# Swapping side chains on a minibinder for a Bacteroidota M48 peptidase domain

The target is a peptidase M48 domain-containing protein from Bacteroidota: MIEILSSENTNELLTNSINRIEEKIDNNLTENSPIVISDLSNIKVLFPSSAIPNEFHFYSRILRNGFGITQPKNFRGGIRKHLIVINTKIIEKLNISESELDAIIAHELGHIFNEPNKDIPNFIEEQEFYADYFASSIGLKESLLSTIKKYLEQENAENSELFNLRISHLNKENSFENGNIRNL

The starting design is a 65-residue minibinder: MSEEISPEEYAEWLKSLILIVKKRAPEFGLSPEEKEEILKELKEELEKYSEYVPDYEDFMDYLES

Modelled complex:
Amino acid sequence: MIEILSSENTNELLTNSINRIEEKIDNNLTENSPIVISDLSNIKVLFPSSAIPNEFHFYSRILRNGFGITQPKNFRGGIRKHLIVINTKIIEKLNISESELDAIIAHELGHIFNEPNKDIPNFIEEQEFYADYFASSIGLKESLLSTIKKYLEQENAENSELFNLRISHLNKENSFENGNIRNL
Amino acid sequence: MSEEISPEEYAEWLKSLILIVKKRAPEFGLSPEEKEEILKELKEELEKYSEYVPDYEDFMDYLES
Repeated sequence: MIEILSSENTNELLTNSINRIEEKIDNNLTENSPIVISDLSNIKVLFPSSAIPNEFHFYSRILRNGFGITQPKNFRGGIRKHLIVINTKIIEKLNISESELDAIIAHELGHIFNEPNKDIPNFIEEQEFYADYFASSIGLKESLLSTIKKYLEQENAENSELFNLRISHLNKENSFENGNIRNL
Repeated sequence: MSEEISPEEYAEWLKSLILIVKKRAPEFGLSPEEKEEILKELKEELEKYSEYVPDYEDFMDYLES
């Protein structure tokens, strides 16, 4: 079950995206661990009694121009929940479409659903590839590529090797005859 | 009872966040300078809780390798 903690306007946007995504996934993926999706601006308001000091400060610093972050098994009110924080300011700034938002959220969900395969994230590039693969597996490949393109078109965007590897990986999914992701 | 995070839990949250920033900084739009500044702040905050982190020296060594 996915819980949304956001303002009324952002709540509808995230709710509609979650509903579309849940139509495409196996219900078993969300049964075992609570997932909370929040917009960045609501972290401080919705968790005023949060026991995590500096949480809003660090997420705000980290997500200045990023779409979202996943922190698995984050502490929330005496129980552990997976937390996804979405930067709705950049969503608006870049005119992210509904399907692109779905791809952004699906990518972050992929960081959670990879947990059965890894207890500790030792291979971060592989975790990014898995998150991208998850979004692609539910039909959001082109939307995800579009988000990366929109991000990279920003005037001051950092063009990193990670983004180039993600694009190469996503573009070669249908041609994995070689079976080597790292040669992309 | 525990609506408040324990020091051990907070240190765990900091370690997780350090690793996420280290690997995903470009995805967040952080310049190399911003990345290092944020990592420094996170490491300084974690150090305040080092007595609650059994693997603190190993973790810090891993980050520097």

The site centers on a hydrophobic patch of target F58, Y59, I62 and I69, covered by binder helices 1 and 2. Basic target residues R61 and R64 face helix 2, while acidic target residues E108 and E128 lie near the end of helix 1.

All structures and binding effects here are computed, not measured. Each mutant is compared with the parent, the best design so far. Residues belong to the binder unless marked as the target's.

## 1. Positions 28 and 34

Swapping F to V at position 28 and E to A at position 34 gives the parent a large predicted binding advantage. V28 still touches target I62, L63 and I69 but loses the backbone hydrogen bond to target G66. A34 cannot keep the salt bridge to target R64, and the binder shifts. Either swap could be responsible.

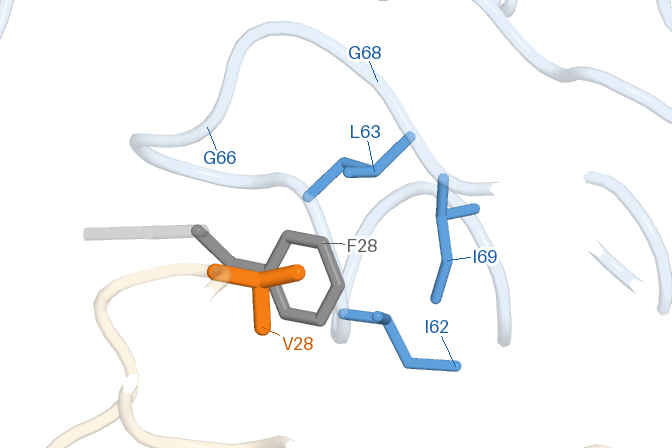
F to V at position 28 near target I62, L63, G66 and I69, with the old side chain gray, the new one orange and target residues blue. Dashes in these pictures mark polar contacts in a single prediction; some don't hold up in repeat predictions, and the text doesn't count them.

## 2. Positions 16 and 28

Following S to V at position 16 and F to N at position 28, predicted binding is reduced. V16 settles against target Q71. N28 keeps the backbone bond to target G66 but lets go of target L63 and I69, suggesting that a small polar amide covers this greasy surface poorly.

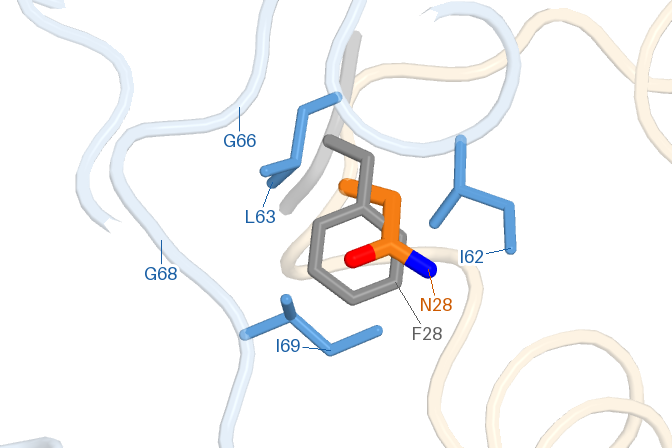
F to N at position 28, beside target I62, L63, G66 and I69.

## 3. Positions 27 and 37

Together, E to S at position 27 and E to D at position 37 are predicted to stabilize the complex. E27 bonds to target H107 and R166, but sits near the like charges of target E108 and E128. S27 instead hydrogen-bonds to target E128, so relief of repulsion is a plausible cause. D37, like E37, only grazes target R61. The binder shifts, and R24 trades its salt bridges for a hydrogen bond to target Q127. This mutant becomes the parent.

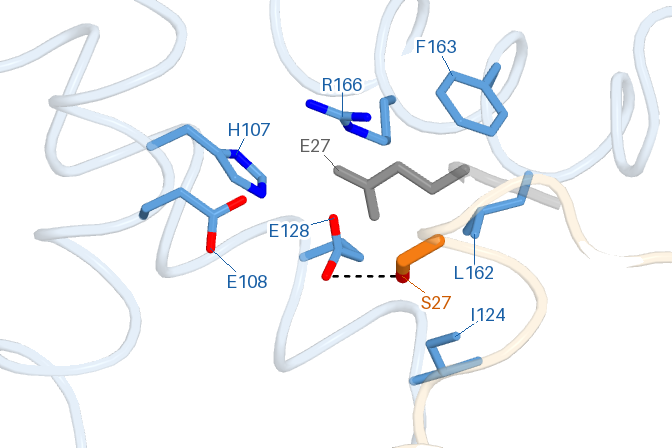
E to S at position 27, among target H107, E108, E128 and R166.

## 4. Positions 14, 19 and 38

With L to A at position 14, L to V at position 19 and I to L at position 38, modelled binding is weaker than the parent's. L38 adds contact with target F58, while positions 14 and 19 hardly meet the target. Shrinking those leucines may loosen the binder's own fold, and Y10 loses its hydrogen bond to the backbone of target P53.

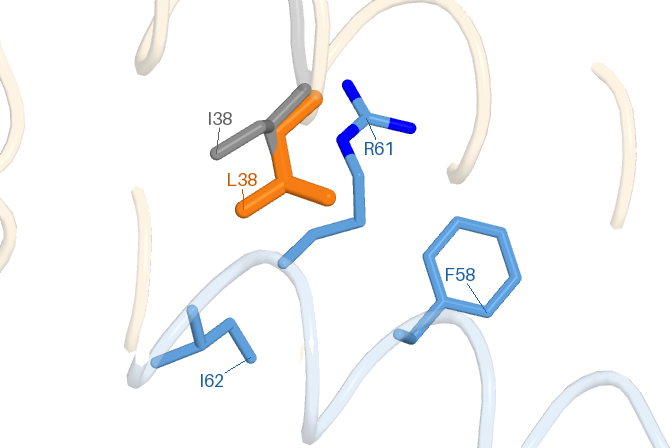
I to L at position 38, with target F58, R61 and I62.

## 5. Positions 24 and 45

Against a mutant with R to F at position 24 and E to L at position 45, the parent has the predicted advantage. F24 rests on target I124 and Q127, and L45 on target F58, but the hydrogen bonds to target Q127 and N54 disappear. Nonpolar contact apparently does not make up for them.

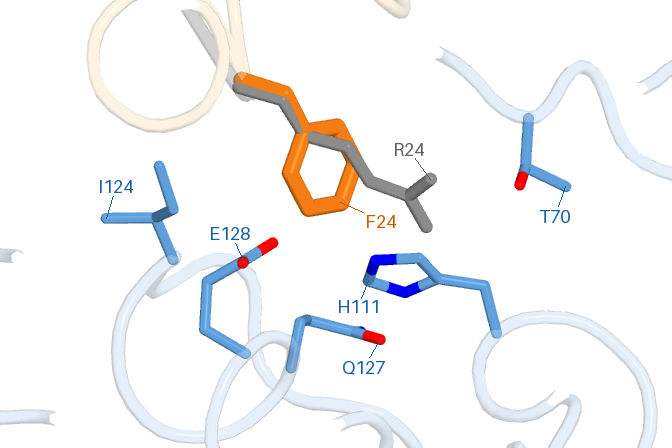
R to F at position 24, near target H111, I124 and Q127.

## 6. Positions 16, 29 and 37

After S to T at position 16, G to R at position 29 and D to G at position 37, computed binding drops. T16 touches target Q71 without serine's hydrogen bond. R29 reaches target Y151 and N156, but nearby backbone bonds to target G66 and N159 are lost. Glycine's flexibility may suit the loop at 29 while weakening helix 2 at 37.

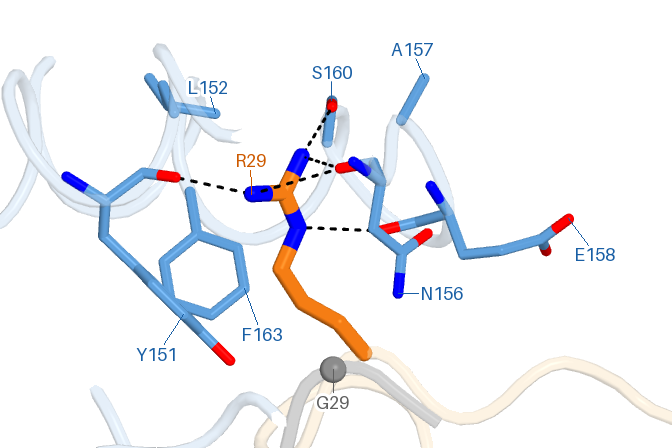
G to R at position 29, beside target Y151, N156 and E158.

## 7. Positions 2, 10 and 28

The combination of S to F at position 2, Y to N at position 10 and F to M at position 28 is expected to destabilize the complex greatly. F2 finds target L5, V45 and L46, and M28 preserves the ring's contacts. N10 loses tyrosine's hydrogen bonds to target P53 and N54, the most visible cost, though not an isolated one.

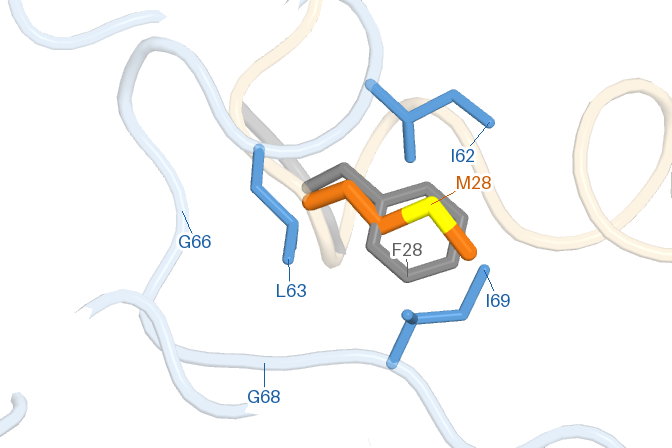
F to M at position 28, with target I62, G66 and I69.

## 8. Positions 6, 23 and 41

With S to I at position 6, K to D at position 23 and E to D at position 41, predicted binding is stronger than the parent's. Position 6 makes no lasting contact, and position 23 only brushes target I124. D41 keeps the salt bridge to target R61 but loses target H57. These contacts do not explain the gain, although elsewhere E9 now meets target R76 and E12 bonds to the backbone of target F75. All three swaps carry forward into the new parent.

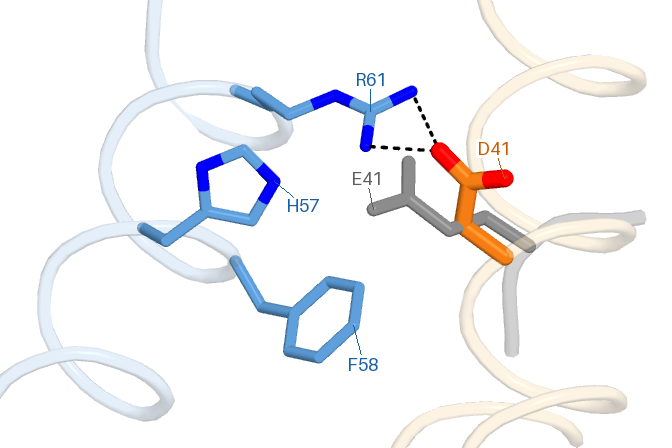
E to D at position 41, facing target H57, F58 and R61.

## 9. Positions 2, 10 and 24

Set against the parent, S to I at position 2, Y to F at position 10 and R to E at position 24 leave the mutant far behind in predicted binding. I2 gains target P48, but F10 lacks the hydroxyl to bond with target N54. E24 gives up the salt bridge to target E115 and the hydrogen bond to target Q127, and this acidic region probably repels it.

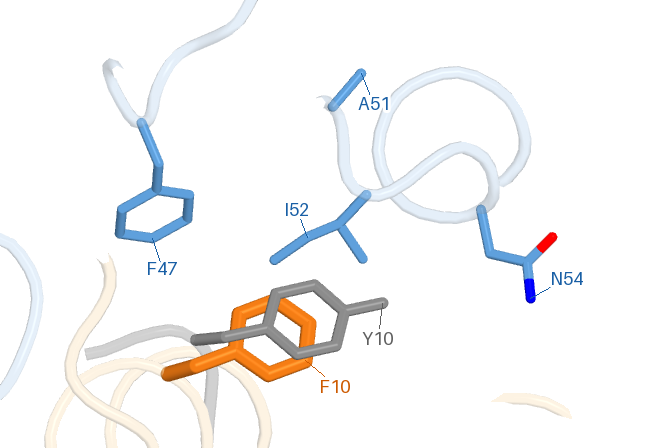
Y to F at position 10, near target F47, I52 and N54.

## 10. Positions 9 and 45

Following E to R at position 9 and E to M at position 45, modelled binding is reduced. E9 lies along target F75 and R76 and hydrogen-bonds to the backbone of target G77 and G78. R9 scarcely meets that loop, presumably because backbone amides need an acceptor. M45 also loses the hydrogen bond to target N54 and contact with target F58.

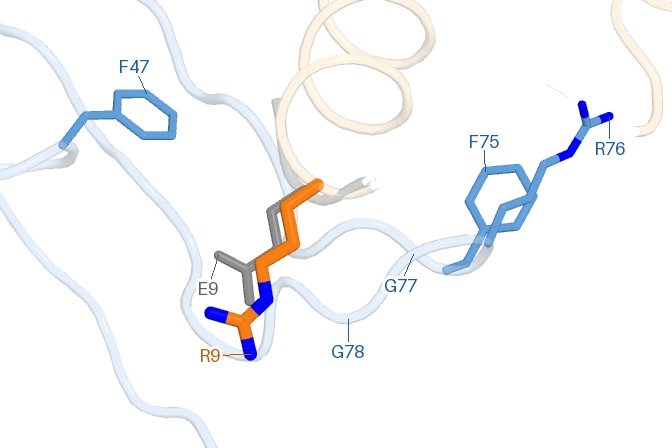
E to R at position 9, beside target F75, R76, G77 and G78.

## 11. Positions 24, 27 and 41

Swapping R to Y at position 24, S to N at position 27 and D to K at position 41 is predicted to destabilize the complex severely. No reliable binding arrangement emerges, so the new contacts are unknown. The swaps remove the charges that pair with target E115 and R61, and K41 may repel the latter.

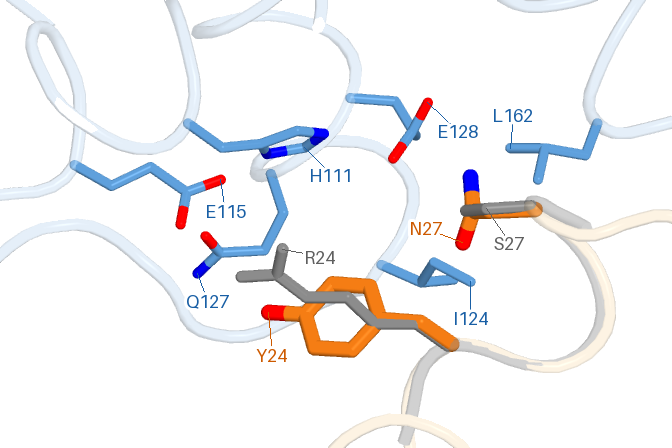
S to N at position 27 and R to Y at position 24, overlaid on the parent's pose near target E115, Q127 and E128.

## 12. Positions 27 and 31

With S to A at position 27 and S to T at position 31, predicted binding is about the same as for the parent, which is retained. T31 touches target E158 just as serine does. A27 stays against target E128 without a hydrogen bond, suggesting that being small and uncharged matters more here than having a hydroxyl.

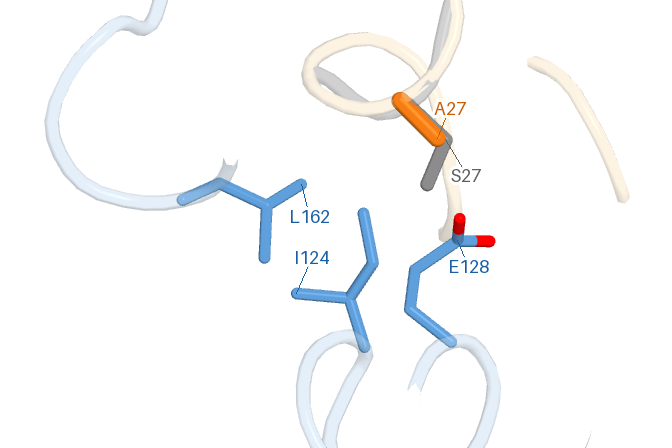
S to A at position 27, with target I124, E128 and L162.

## 13. Positions 2 and 41

The mutant with S to E at position 2 and D to E at position 41 ties with the parent in computed binding and is not kept. Position 2 stays free of the target. E41 regains the hydrogen bond to target H57 while holding target F58 and R61, so either acid seems to serve.

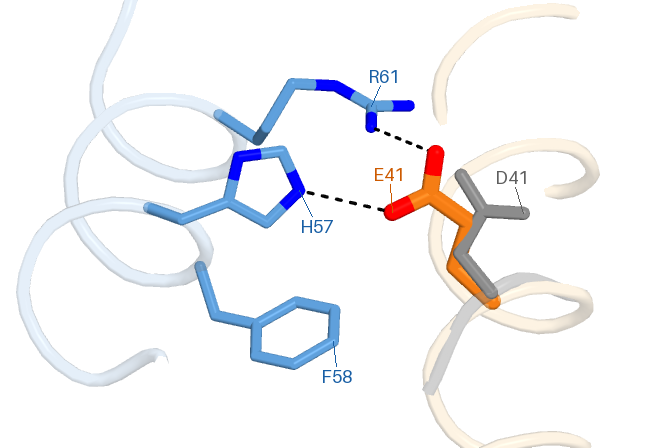
D to E at position 41, next to target H57, F58 and R61.

## 14. Positions 13, 29 and 34

After W to Y at position 13, G to T at position 29 and E to Y at position 34, predicted binding falls sharply, and the mutant cannot be placed with confidence. In the parent, W13 nestles against target F47, E55 and Y59 and hydrogen-bonds to target Y59 and Q71. Tyrosine may not reproduce that fit, but losing the loop glycine or the salt bridge to target R64 could matter too.

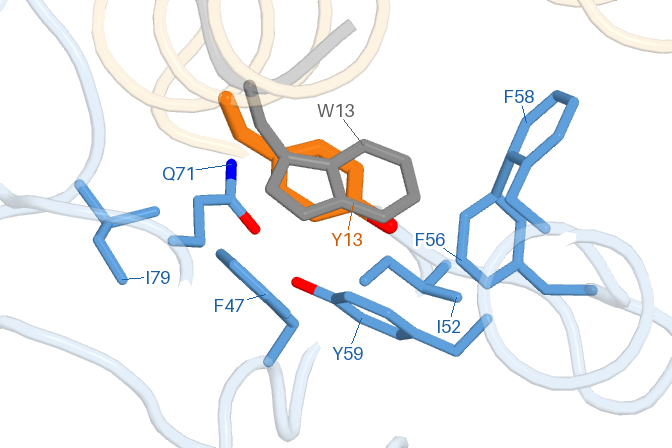
W to Y at position 13, among target F47, F58, Y59 and Q71.

## 15. Positions 5 and 10

Together, I to V at position 5 and Y to V at position 10 destabilize the modelled complex. V5 keeps target A51 and adds target P48. V10 touches target F47 and I52 but has no hydrogen bond to target N54. E9 also slips from target F75, R76 and G77, so the cost may spread beyond the swapped residues.

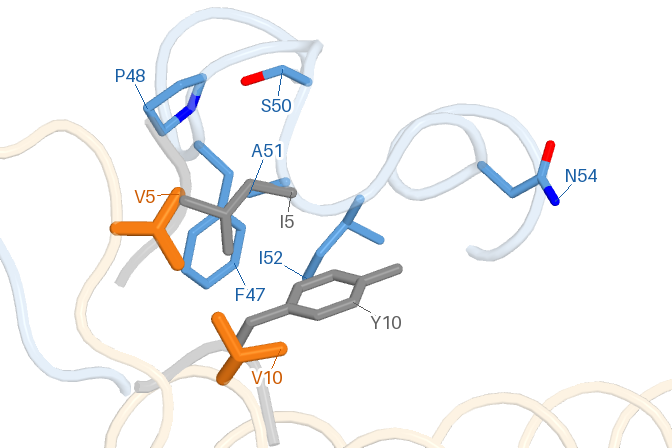
Y to V at position 10 and I to V at position 5, near target F47, P48, A51 and N54.

## 16. Positions 5 and 37

With I to T at position 5 and D to Y at position 37, binding is expected to be weaker than the parent's. The more polar T5 meets target F47 instead of target A51. Y37 leans on target R61, while D41 loses target F58. Lost hydrophobicity at 5 or added bulk at 37 could each contribute.

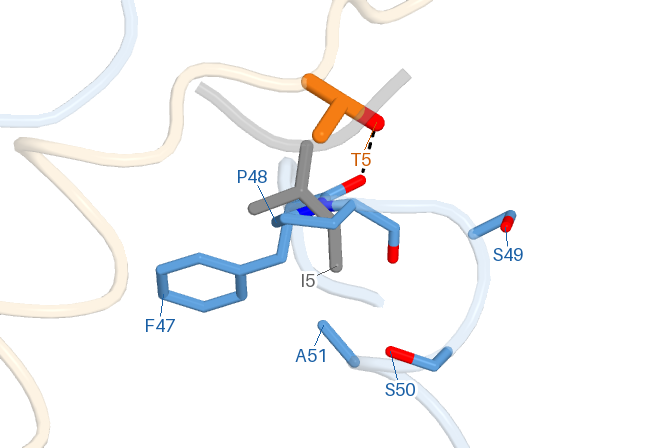
I to T at position 5, beside target F47, P48 and A51.

## The final design and what the target favors

The best design is mutant 8: MSEEIIPEEYAEWLKSLILIVKDRAPSFGLSPEEKEDILKDLKEELEKYSEYVPDYEDFMDYLES

It carries S to I at position 6, K to D at position 23, E to S at position 27, and E to D at positions 37 and 41. Its predicted binding is far better than the starting design's, and its interface is modelled with confidence.

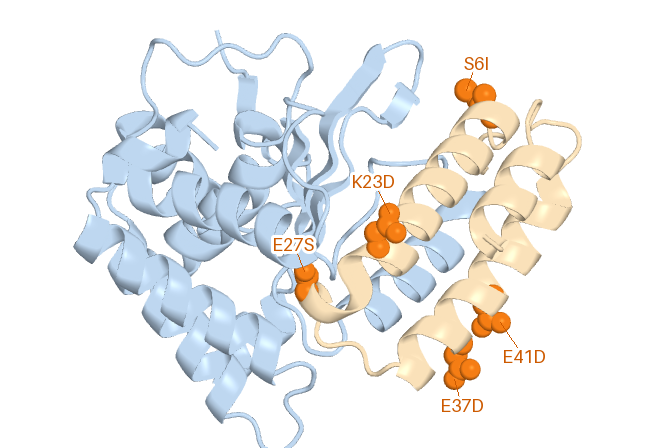
The final complex, with the target pale blue, the binder pale orange and side chains that differ from the start as orange spheres.

Every mutant combines swaps, so preferences at single positions remain inferences. The predictions favor keeping W13 against target Y59 and Q71, and F28 over target I62 and I69. L17, I20, V21, L30 and L42, which are never varied, join I38 to complete the hydrophobic center.

Around that center, the predictions favor matched polar groups. These are acids at 34 and 41 for target R64 and R61, glutamate at 9 for the backbone of target G77 and G78, and arginine at 24 for target E115 and Q127. Y10 and E45 supply hydrogen bonds to target N54, and S16 supplies one to target Q71. Position 27 does best small and neutral, and position 29 is best left as glycine. The predictions argue against acids at 24 or 27, smaller replacements for the interface aromatics, and exchanging salt bridges for extra nonpolar contact.